# Antibody substitutions against a DUF7700 domain

A tryptophan in an arginine-rich loop marks this site on a DUF7700 domain-containing protein from a Poribacteria bacterium. Every structure and outcome here is computed, not measured.

Target: MANQKHDLVEYPIQDNVRLEAYWRDDAGGRGPAASLYVYDDEIMRFDCFGSDNGHCHFNLRQTRGRRWMYPEGSFQDHIQQSLFDLRTNLNFCLQTHQDERVQEVQIERESLEQAAQQVEAHLLVLADKLQHDIT

Starting antibody Fv: VH: EVQLVESGGGLVQPGGSLRLSCAASGFTFSKYDMVWVRQAPGKGLEWVAFINKDGDNKYYADTMKGRFTISRDNSKNTLYLQMNSLRAEDTAVYYCTRESYRNNAFDVWGQGTLVTVSS VL: DIQMTQSPSSLSASVGDRVTITCSASSSLPFLYWYQQKPGKSPKPWIYRGTYLDSGVPSRFSGSGSGTDFTLTISSLQPEDFATYYCQHAHTESDTFGQGTKVEIK

This is the structural model for those sequences.
């Protein structure tokens, strides 16, 4: 449990809001992943596991840990879908979150976009690494 | 063939109890979260209850809380719904359905079992 | 919870017509699910994640929308499309359905 995030990089967006990019290899799957945190609560997670196992989670605690599966694809396909979901579905996650502090957060668009580009770049490096150098 | 078959419906008086069963076959039951959905005659679909694959997380529609209990026995490939304190508005066809772990749709439904609550 | 309102509640159309069914949510949603139910039968999944057709669903069906307003479109209505269509979300602890839209062929 304690060692589920490999090659973790954090990308601050604003006070109490950050993205994380890493890779995982656990019971849920193996591949690049990213998380958005608001007030230290993981409100989005993207598991870019490739094949038929890529998926995301929105507001994990209140959606029962439900997986929103991506179509079958490469690590890169799932990374692309995840960045699209981050950009287009973040406000949904904030507005429907049961914690009123989260509901009131306004994300600075330029800061989000800069962090999203950095996350995408890191995840693509991890995807290449996982395809070539890691068994 | 992937199949869900409900049973245990019938006529019951208000305040009474029934236990519904859903027998699963043709798939690995213990890998799927399960759901009960009901449909009153001539009406739309209404979600009733959810249970995760391990049986340790359960959720209910507000109007069913305290009256209905969802459970499962993975060794018997069977889903249950215990319904207590039944009311006339509980009259419906009750479907069991599974949640696809690939796309979260309710992808397999039983034929339904009718519960009629009437004096 | 998030309430789902479908429009219209019923419609009649001729074979070959373009048919549009709408679903409005009380809060913004990223996507919906759609189900088809024929009289006397159990529902079938039809569209998942707002736009993906379930296996075997004809390409004349499509899903679209964002925010609070979502649509299911049949580009050229066929006799076998006579059914009731339900939208559904699963973004809270409840899995709420719309009240349904009945499609009848003239």
């Amino acid at each position: 449990m304690a060692n589920q995030k490999h090659d973790l990089v954090e990308y601050p967006i604003q006070d109490n809001v950050r993205l994380e990019a890493y890779w995982r290899d656990d019971a849920g799957g193996r591949g690049p992943a990213a998380s958005l945190y608001v007030y230290d609560d993981e409100i989005m997670r993207f598991d870019c596991f490739g094949s038929d196992n890529g998926h995301c989670h929105f507001n994990l605690r209140q959606t029962r840990g439900r997986r929103w599966m991506y179509p079958e694809g490469s690590f890169q396909d799932h990374i692309q879908q995840s960045l699209f979901d981050l950009r287009t579905n973040l406000n949904f996650c904030l507005q429907t979150h049961q914690d009123e502090r989260v509901q009131e957060v306004q994300i600075e668009r330029e800061s989000l976009e800069q962090a999203a580009q950095q996350v995408e770049a890191h995840l693509l490096v991890l995807a290449d690494k996982l395809q070539h150098d890691i068994t | 063939e992937v199949q869900l078959v409900e049973s245990g419906g019938g006529l019951v008086q208000p305040g009474g109890s029934l236990r519904l069963s859903c027998a699963a076959s043709g798939f690995t039951f213990s890998k799927y979260d399960m759901v009960w959905v009901r449909q009153a005659p001539g009406k739309g679909l209404e979600w009733v209850a959810f249970i995760n694959k391990d049986g340790d997380n359960k959720y209910y529609a507000d109007t069913m809380k305290g009256r209905f209990t969802i459970s499962r026995d993975n060794s018997k490939n069977t889903l249950y719904l215990q319904m207590n304190s039944l009311r006339a508005e509980d009259t419906a066809v009750y479907y069991c359905t599974r949640e696809s772990y690939r796309n979260n749709a309710f992808d397999v439904w039983g034929q339904g079992t009718l519960v009629t609550v009437s004096s | 919870d998030i309430q789902m309102t479908q429009s219209p509640s019923s419609l009649s159309a001729s074979v070959g017509d373009r048919v549009t069914i709408t679903c409005s949510a009380s809060s913004s949603l990223p996507f919906l699910y759609w189900y088809q139910q024929k009289p006397g039968k159990s529902p079938k999944p039809w569209i998942y994640r707002g736009t993906y057709l379930d296996s075997g669903v004809p390409s004349r069906f499509s899903g679209s929308g964002s925010g609070t307003d979502f649509t299911l479109t049949i580009s050229s209505l066929q006799p076998e499309d006579f059914a009731t269509y339900y939208c559904q979300h699963a973004h809270t602890e409840s899995d709420t359905f719309g009240q349904g839209t009945k499609v009848e062929i003239k």

Numbering runs sequentially along each chain. The starting design is the current lead until a mutant surpasses it.

## Heavy-chain Lys31 to Ser

Problem: The starting design has no reliable pose, so this CDR-H1 lysine has no assignable partners. Does serine impair binding?

Solution: No, predicted binding is preserved. The pose remains uncertain and the lead stands.

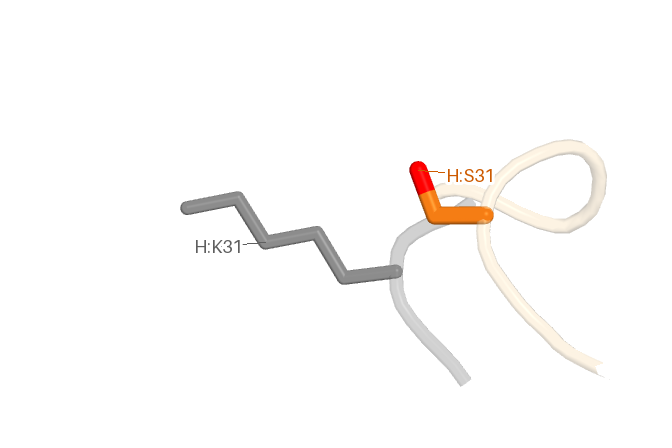
Heavy-chain Lys31 to Ser, with no target residue in range; close-ups show old side chains gray, new ones orange and target residues blue. Here and below, any dashes link polar atoms that lie close in one sampled model; the text counts only contacts that most of the models share.

## Heavy-chain Asn104 to Glu; light-chain Phe31 to Val

Problem: These CDR-H3 and CDR-L1 residues also lack defined contacts. Is the mutant a stronger or weaker binder?

Solution: Weaker, by prediction. With no trustworthy pose, contacts cannot explain why.

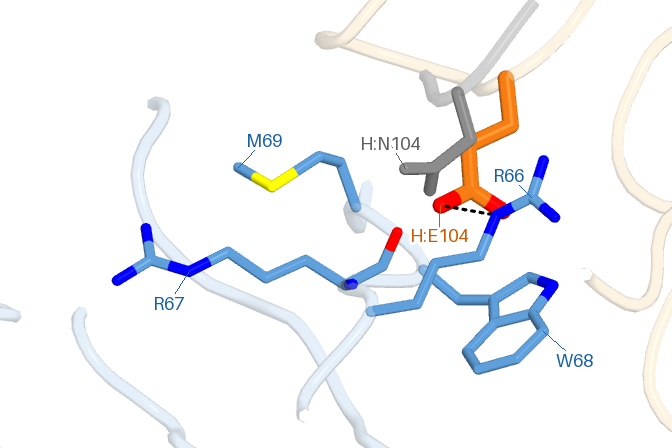
Heavy-chain Asn104 to Glu, beside target Arg66, Arg67, Trp68 and Met69.

## Light-chain Ser27 to Gly, Arg49 to Asn, Tyr52 to Val

Problem: Do these CDR-L1 and CDR-L2 substitutions, again without established partners, improve on the current lead?

Solution: No, they are a predicted step backward. The pose stays unresolved, as does the cause.

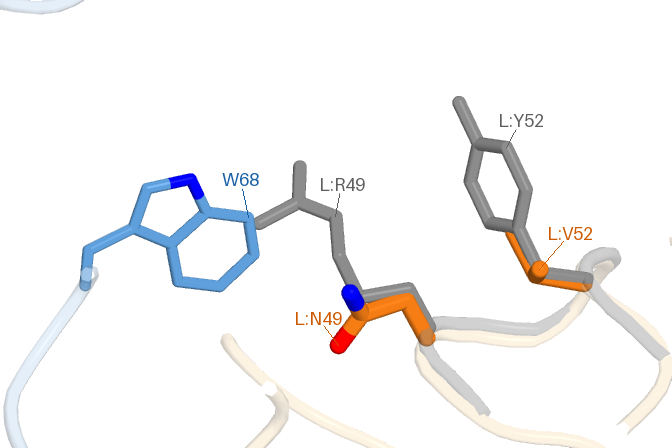
Light-chain Arg49 to Asn and Tyr52 to Val, overlaid near target Trp68.

## Heavy-chain Tyr101 to Asp

Problem: This CDR-H3 tyrosine has no defined contacts. Does aspartate impair binding?

Solution: Not at all; predicted binding is greatly enhanced, and this becomes the current lead. A credible pose appears, although Asp101 only grazes target Arg67 and Met69. Its negative charge may suit the arginine-rich loop.

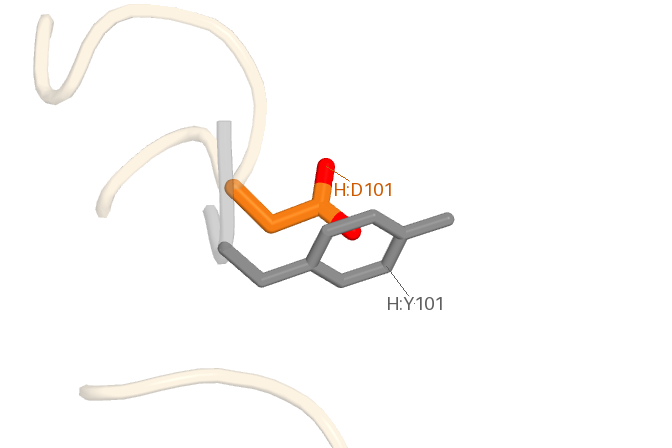
Heavy-chain Tyr101 to Asp, with no target residue close enough to draw.

## Light-chain His91 to Leu, Thr92 to Val

Problem: In CDR-L3, His91 rests against target Phe92, and Thr92 against Phe58 and Thr63. Does this greasier pair bind more strongly or weakly?

Solution: More weakly, in the model. Leu91 keeps target Phe92, but Val92 keeps only Thr63. Heavy-chain Arg102 also loses its salt bridge to target Asp52, suggesting a shifted fit.

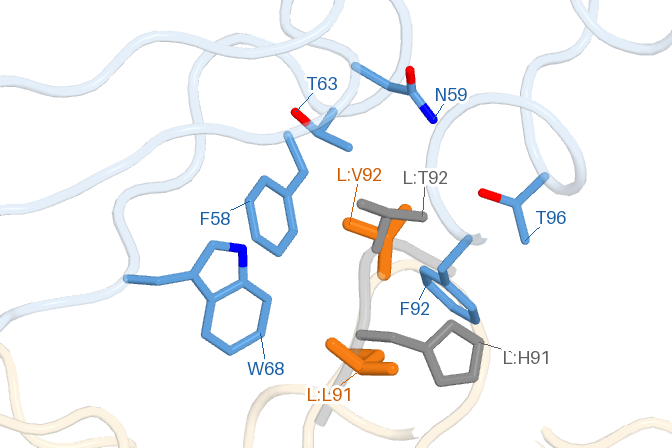
Light-chain His91 to Leu and Thr92 to Val, near target Phe58, Thr63 and Phe92.

## Light-chain Pro30 to Thr

Problem: This CDR-L1 proline lies against target Phe58 and Phe92. Is threonine an improvement?

Solution: No, it is a large predicted step backward. Thr30 leaves Phe58 and hydrogen-bonds to target Asn59 and Gln62. Heavy-chain Tyr59 and light-chain Arg49 lose hydrogen bonds to the target backbone, so this placement probably costs more than it gains.

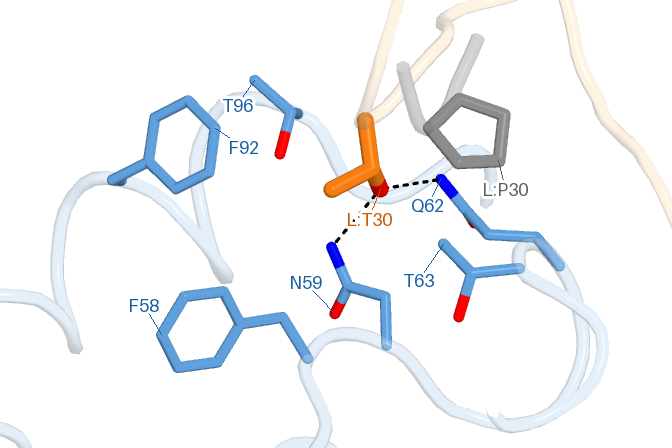
Light-chain Pro30 to Thr, overlaid near target Phe58, Asn59, Gln62 and Phe92.

## Light-chain Leu29 to Ile, Thr92 to Val

Problem: Leu29 in CDR-L1 brushes target Asn89, while Thr92 meets Phe58 and Thr63. Do these substitutions impair binding?

Solution: No, predicted binding is enhanced, and both carry forward. Ile29 still brushes Asn89, and this time Val92 retains both partners. Replacing a hydroxyl with a methyl may suit Phe58, but neither substitution is tested alone.

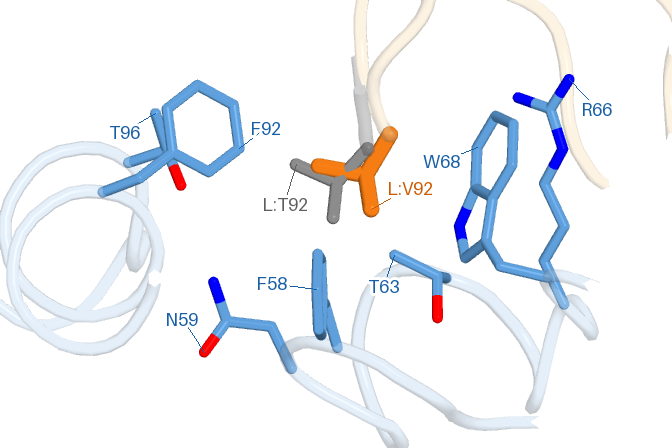
Light-chain Thr92 to Val, near target Phe58 and Thr63.

## Heavy-chain Ala105 to Ser; light-chain His91 to Leu

Problem: Ala105 in CDR-H3 makes no lasting contact, and His91 touches target Phe92. Is this mutant stronger or weaker?

Solution: Neither; predicted binding is about on par, so the lead stays. Ser105 finds no partner, and Leu91 adds target Trp68 without evident benefit.

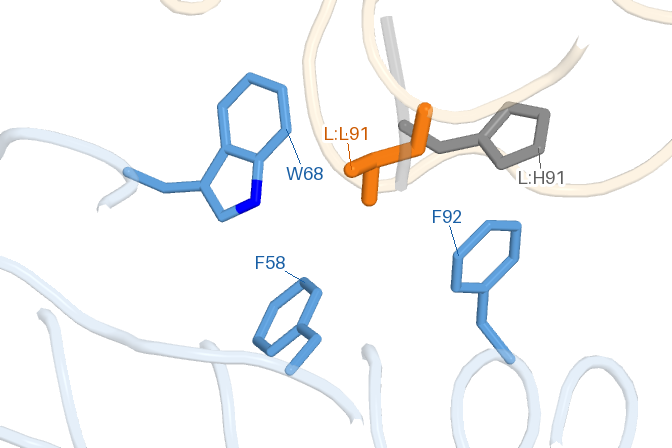
Light-chain His91 to Leu, among target Phe58, Trp68 and Phe92.

## Light-chain Pro30 to Arg

Problem: Pro30 now nestles against target Phe58, Asn89 and Phe92. Is arginine an improvement?

Solution: No, predicted binding falls sharply. Arg30 keeps those neighbors, but light-chain Val92 loses target Thr63. A long, charged side chain probably fits this aromatic patch poorly.

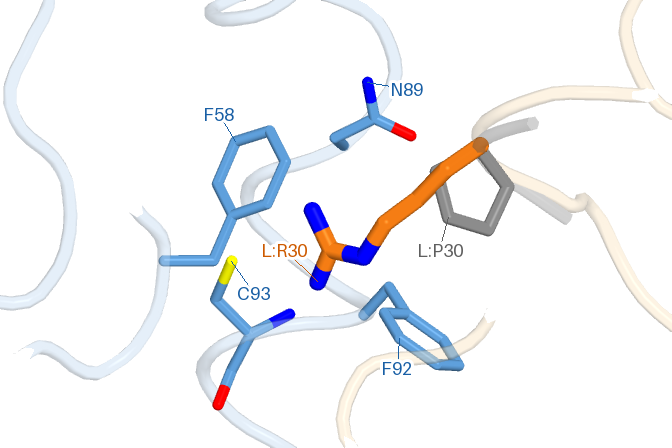
Light-chain Pro30 to Arg, beside target Phe58, Asn89 and Phe92.

## Heavy-chain Arg102 to Gln; light-chain Phe31 to Arg, Tyr52 to Phe

Problem: Arg102 in CDR-H3 pairs with target Asp52, Phe31 contacts Phe58 and Trp68, and Tyr52 covers Pro71. Is binding impaired?

Solution: Yes, severely, by prediction. Gln102 loses the salt bridge, while Phe52 keeps Pro71. Arg31 gives up Phe58 and pairs with target Asp85, which light-chain Arg49 releases. Lost aromatic packing and competing arginines may both contribute.

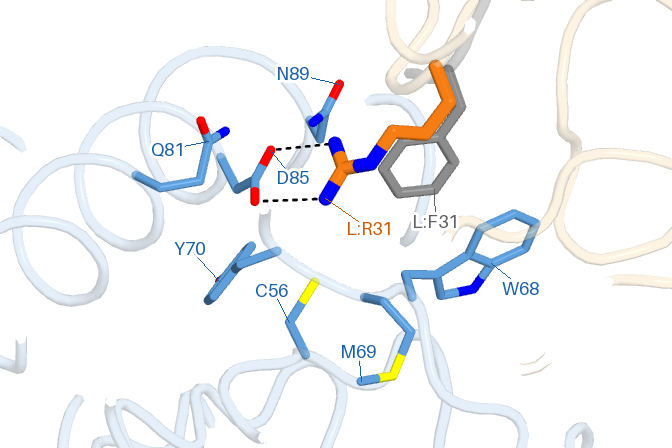
Light-chain Phe31 to Arg, near target Trp68 and Asp85.

## Heavy-chain Lys31 to Asp

Problem: Lys31 has no steady target partner. Does reversing its charge strengthen or weaken binding?

Solution: Neither; it is predicted to be about level, and the lead stays. Asp31 also lacks a partner, which probably explains the tolerance.

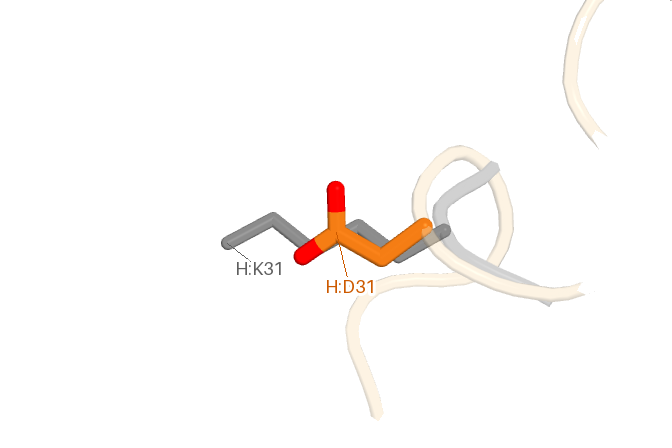
Heavy-chain Lys31 to Asp, with no target residue in range.

## Heavy-chain Glu99 to Leu; light-chain Tyr52 to Leu

Problem: Glu99 in CDR-H3 forms a salt bridge with target Arg66, and Tyr52 covers Pro71. Are two leucines an improvement?

Solution: No, predicted binding is on par, and neither is kept. Both leucines merely skim those partners. Heavy-chain Asp33 takes over the bridge to Arg66, perhaps compensating.

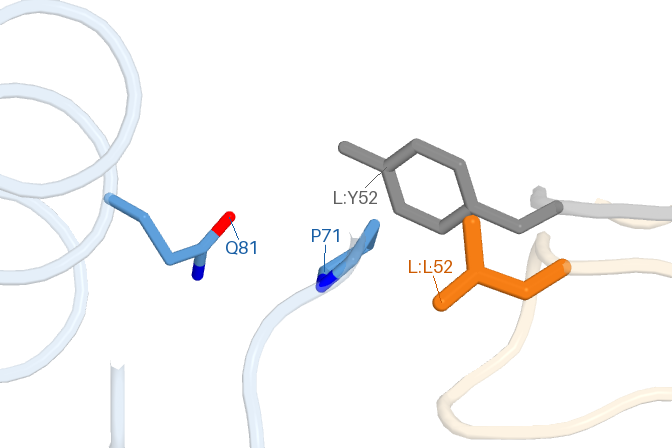
Light-chain Tyr52 to Leu, near target Pro71 and Gln81.

## Heavy-chain Asp56 to Ser, Asn104 to Gly; light-chain Ser28 to Asp

Problem: Asp56 in CDR-H2 touches target Arg64. Asn104 contacts Trp68 and hydrogen-bonds to the backbone of Arg67 and Met69, while Ser28 in CDR-L1 grazes Phe92. Is binding impaired?

Solution: Yes, predicted binding drops steeply, and no reliable pose survives. Glycine cannot supply asparagine's side-chain hydrogen bonds, a plausible cause, though the other substitutions may share responsibility.

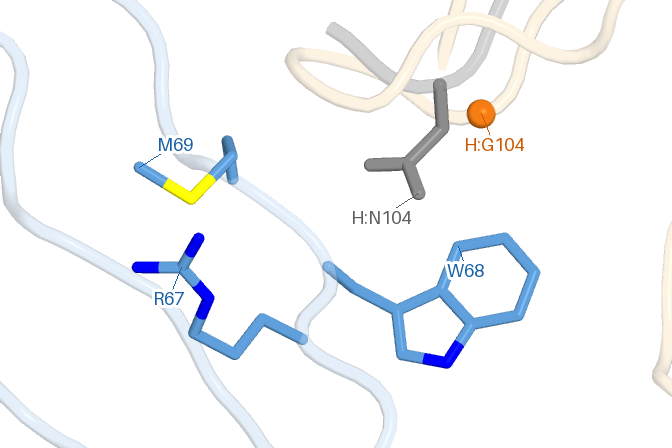
Heavy-chain Asn104 to Gly, beside target Arg67, Trp68 and Met69.

## Light-chain Pro30 to Met, Arg49 to Trp

Problem: Pro30 meets target Phe58, Asn89 and Phe92. Arg49 pairs with Asp85, leans on Tyr70 and hydrogen-bonds to Met69's backbone. Is the mutant stronger or weaker?

Solution: Much weaker, by prediction, with no dependable pose. Tryptophan cannot form the salt bridge, and either bulkier residue may crowd the interface.

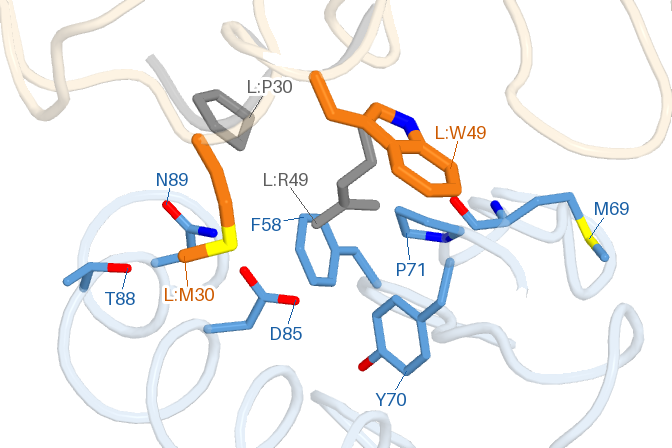
Light-chain Pro30 to Met and Arg49 to Trp, overlaid near target Phe58, Met69, Tyr70 and Asp85.

## Light-chain Pro30 to Thr, Asp54 to Gln, His91 to Leu

Problem: Pro30 keeps those three partners, Asp54 in CDR-L2 has no steady contact, and His91 touches target Phe92. Is this an improvement?

Solution: Yes, a predicted improvement, and all three carry forward. Thr30 now hydrogen-bonds to target Asp85 and Asn89 and contacts Phe84 and Thr88. Leu91 spans Phe58, Trp68, Asn89 and Phe92, while Gln54 stays unengaged. Leucine may cover the aromatics that position 30 vacates, which could explain why threonine fared badly alone.

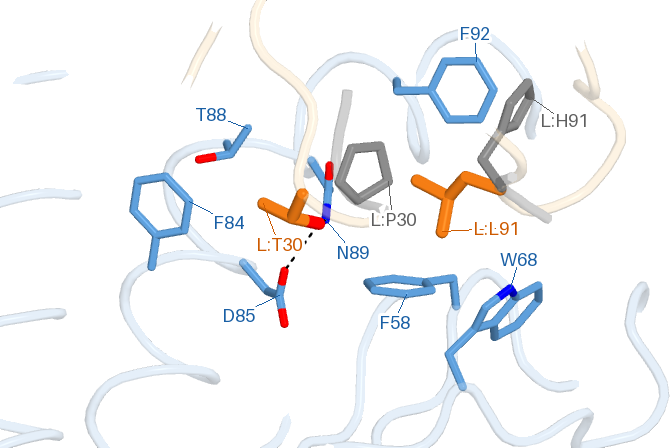
Light-chain Pro30 to Thr and His91 to Leu, overlaid near target Phe58, Trp68, Asp85, Asn89 and Phe92.

## Heavy-chain Ala105 to Ser, Phe106 to Leu

Problem: Neither CDR-H3 residue steadily touches the target. Does replacing them impair binding?

Solution: No, predicted binding is enhanced, and both are kept. Neither new residue gains a partner, so contacts do not explain the gain.

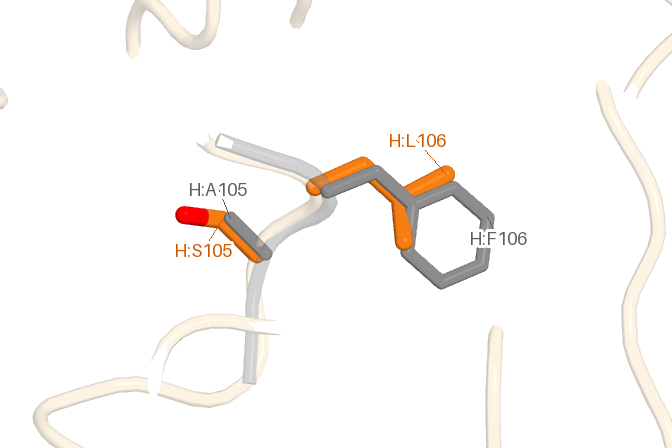
Heavy-chain Ala105 to Ser and Phe106 to Leu, with no target residue in range.

## What the target wants

That last mutant is the best overall, with a confidently modelled interface and far better predicted binding than the start.

Final design: VH: EVQLVESGGGLVQPGGSLRLSCAASGFTFSKYDMVWVRQAPGKGLEWVAFINKDGDNKYYADTMKGRFTISRDNSKNTLYLQMNSLRAEDTAVYYCTRESDRNNSLDVWGQGTLVTVSS VL: DIQMTQSPSSLSASVGDRVTITCSASSSITFLYWYQQKPGKSPKPWIYRGTYLQSGVPSRFSGSGSGTDFTLTISSLQPEDFATYYCQHALVESDTFGQGTKVEIK

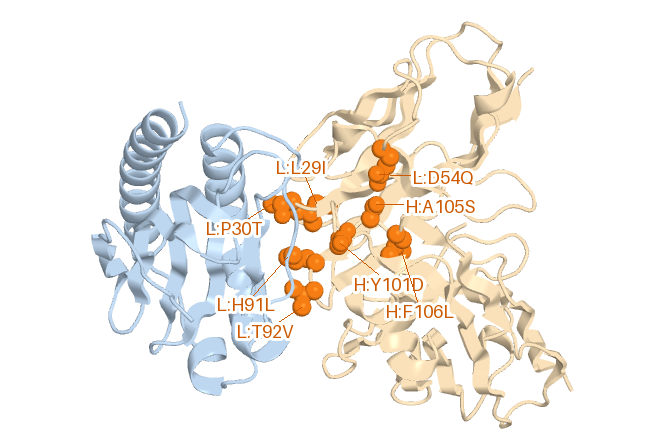
The final complex, with target pale blue, binder pale orange and substituted side chains as orange spheres.

The predictions favor acidic heavy-chain residues around the target's arginine-rich loop: Asp33 and Glu99 at Arg66, Asp56 at Arg64, and Asp101 nearby. Glu99 appears replaceable when Asp33 steps in. Heavy-chain Asn104 supplies an amide for that loop's backbone.

Against target Phe58, Trp68 and Phe92, they favor hydrophobic light-chain residues: Phe31, Leu91 and Val92. Light-chain Arg49 provides the positive charge for target Asp85, and Thr30 adds a hydroxyl there, though it helps only in combination.

They disfavor long side chains at light-chain position 30, and mutants that remove heavy-chain Asn104 or light-chain Phe31 or Arg49, although those three are only ever replaced alongside other substitutions.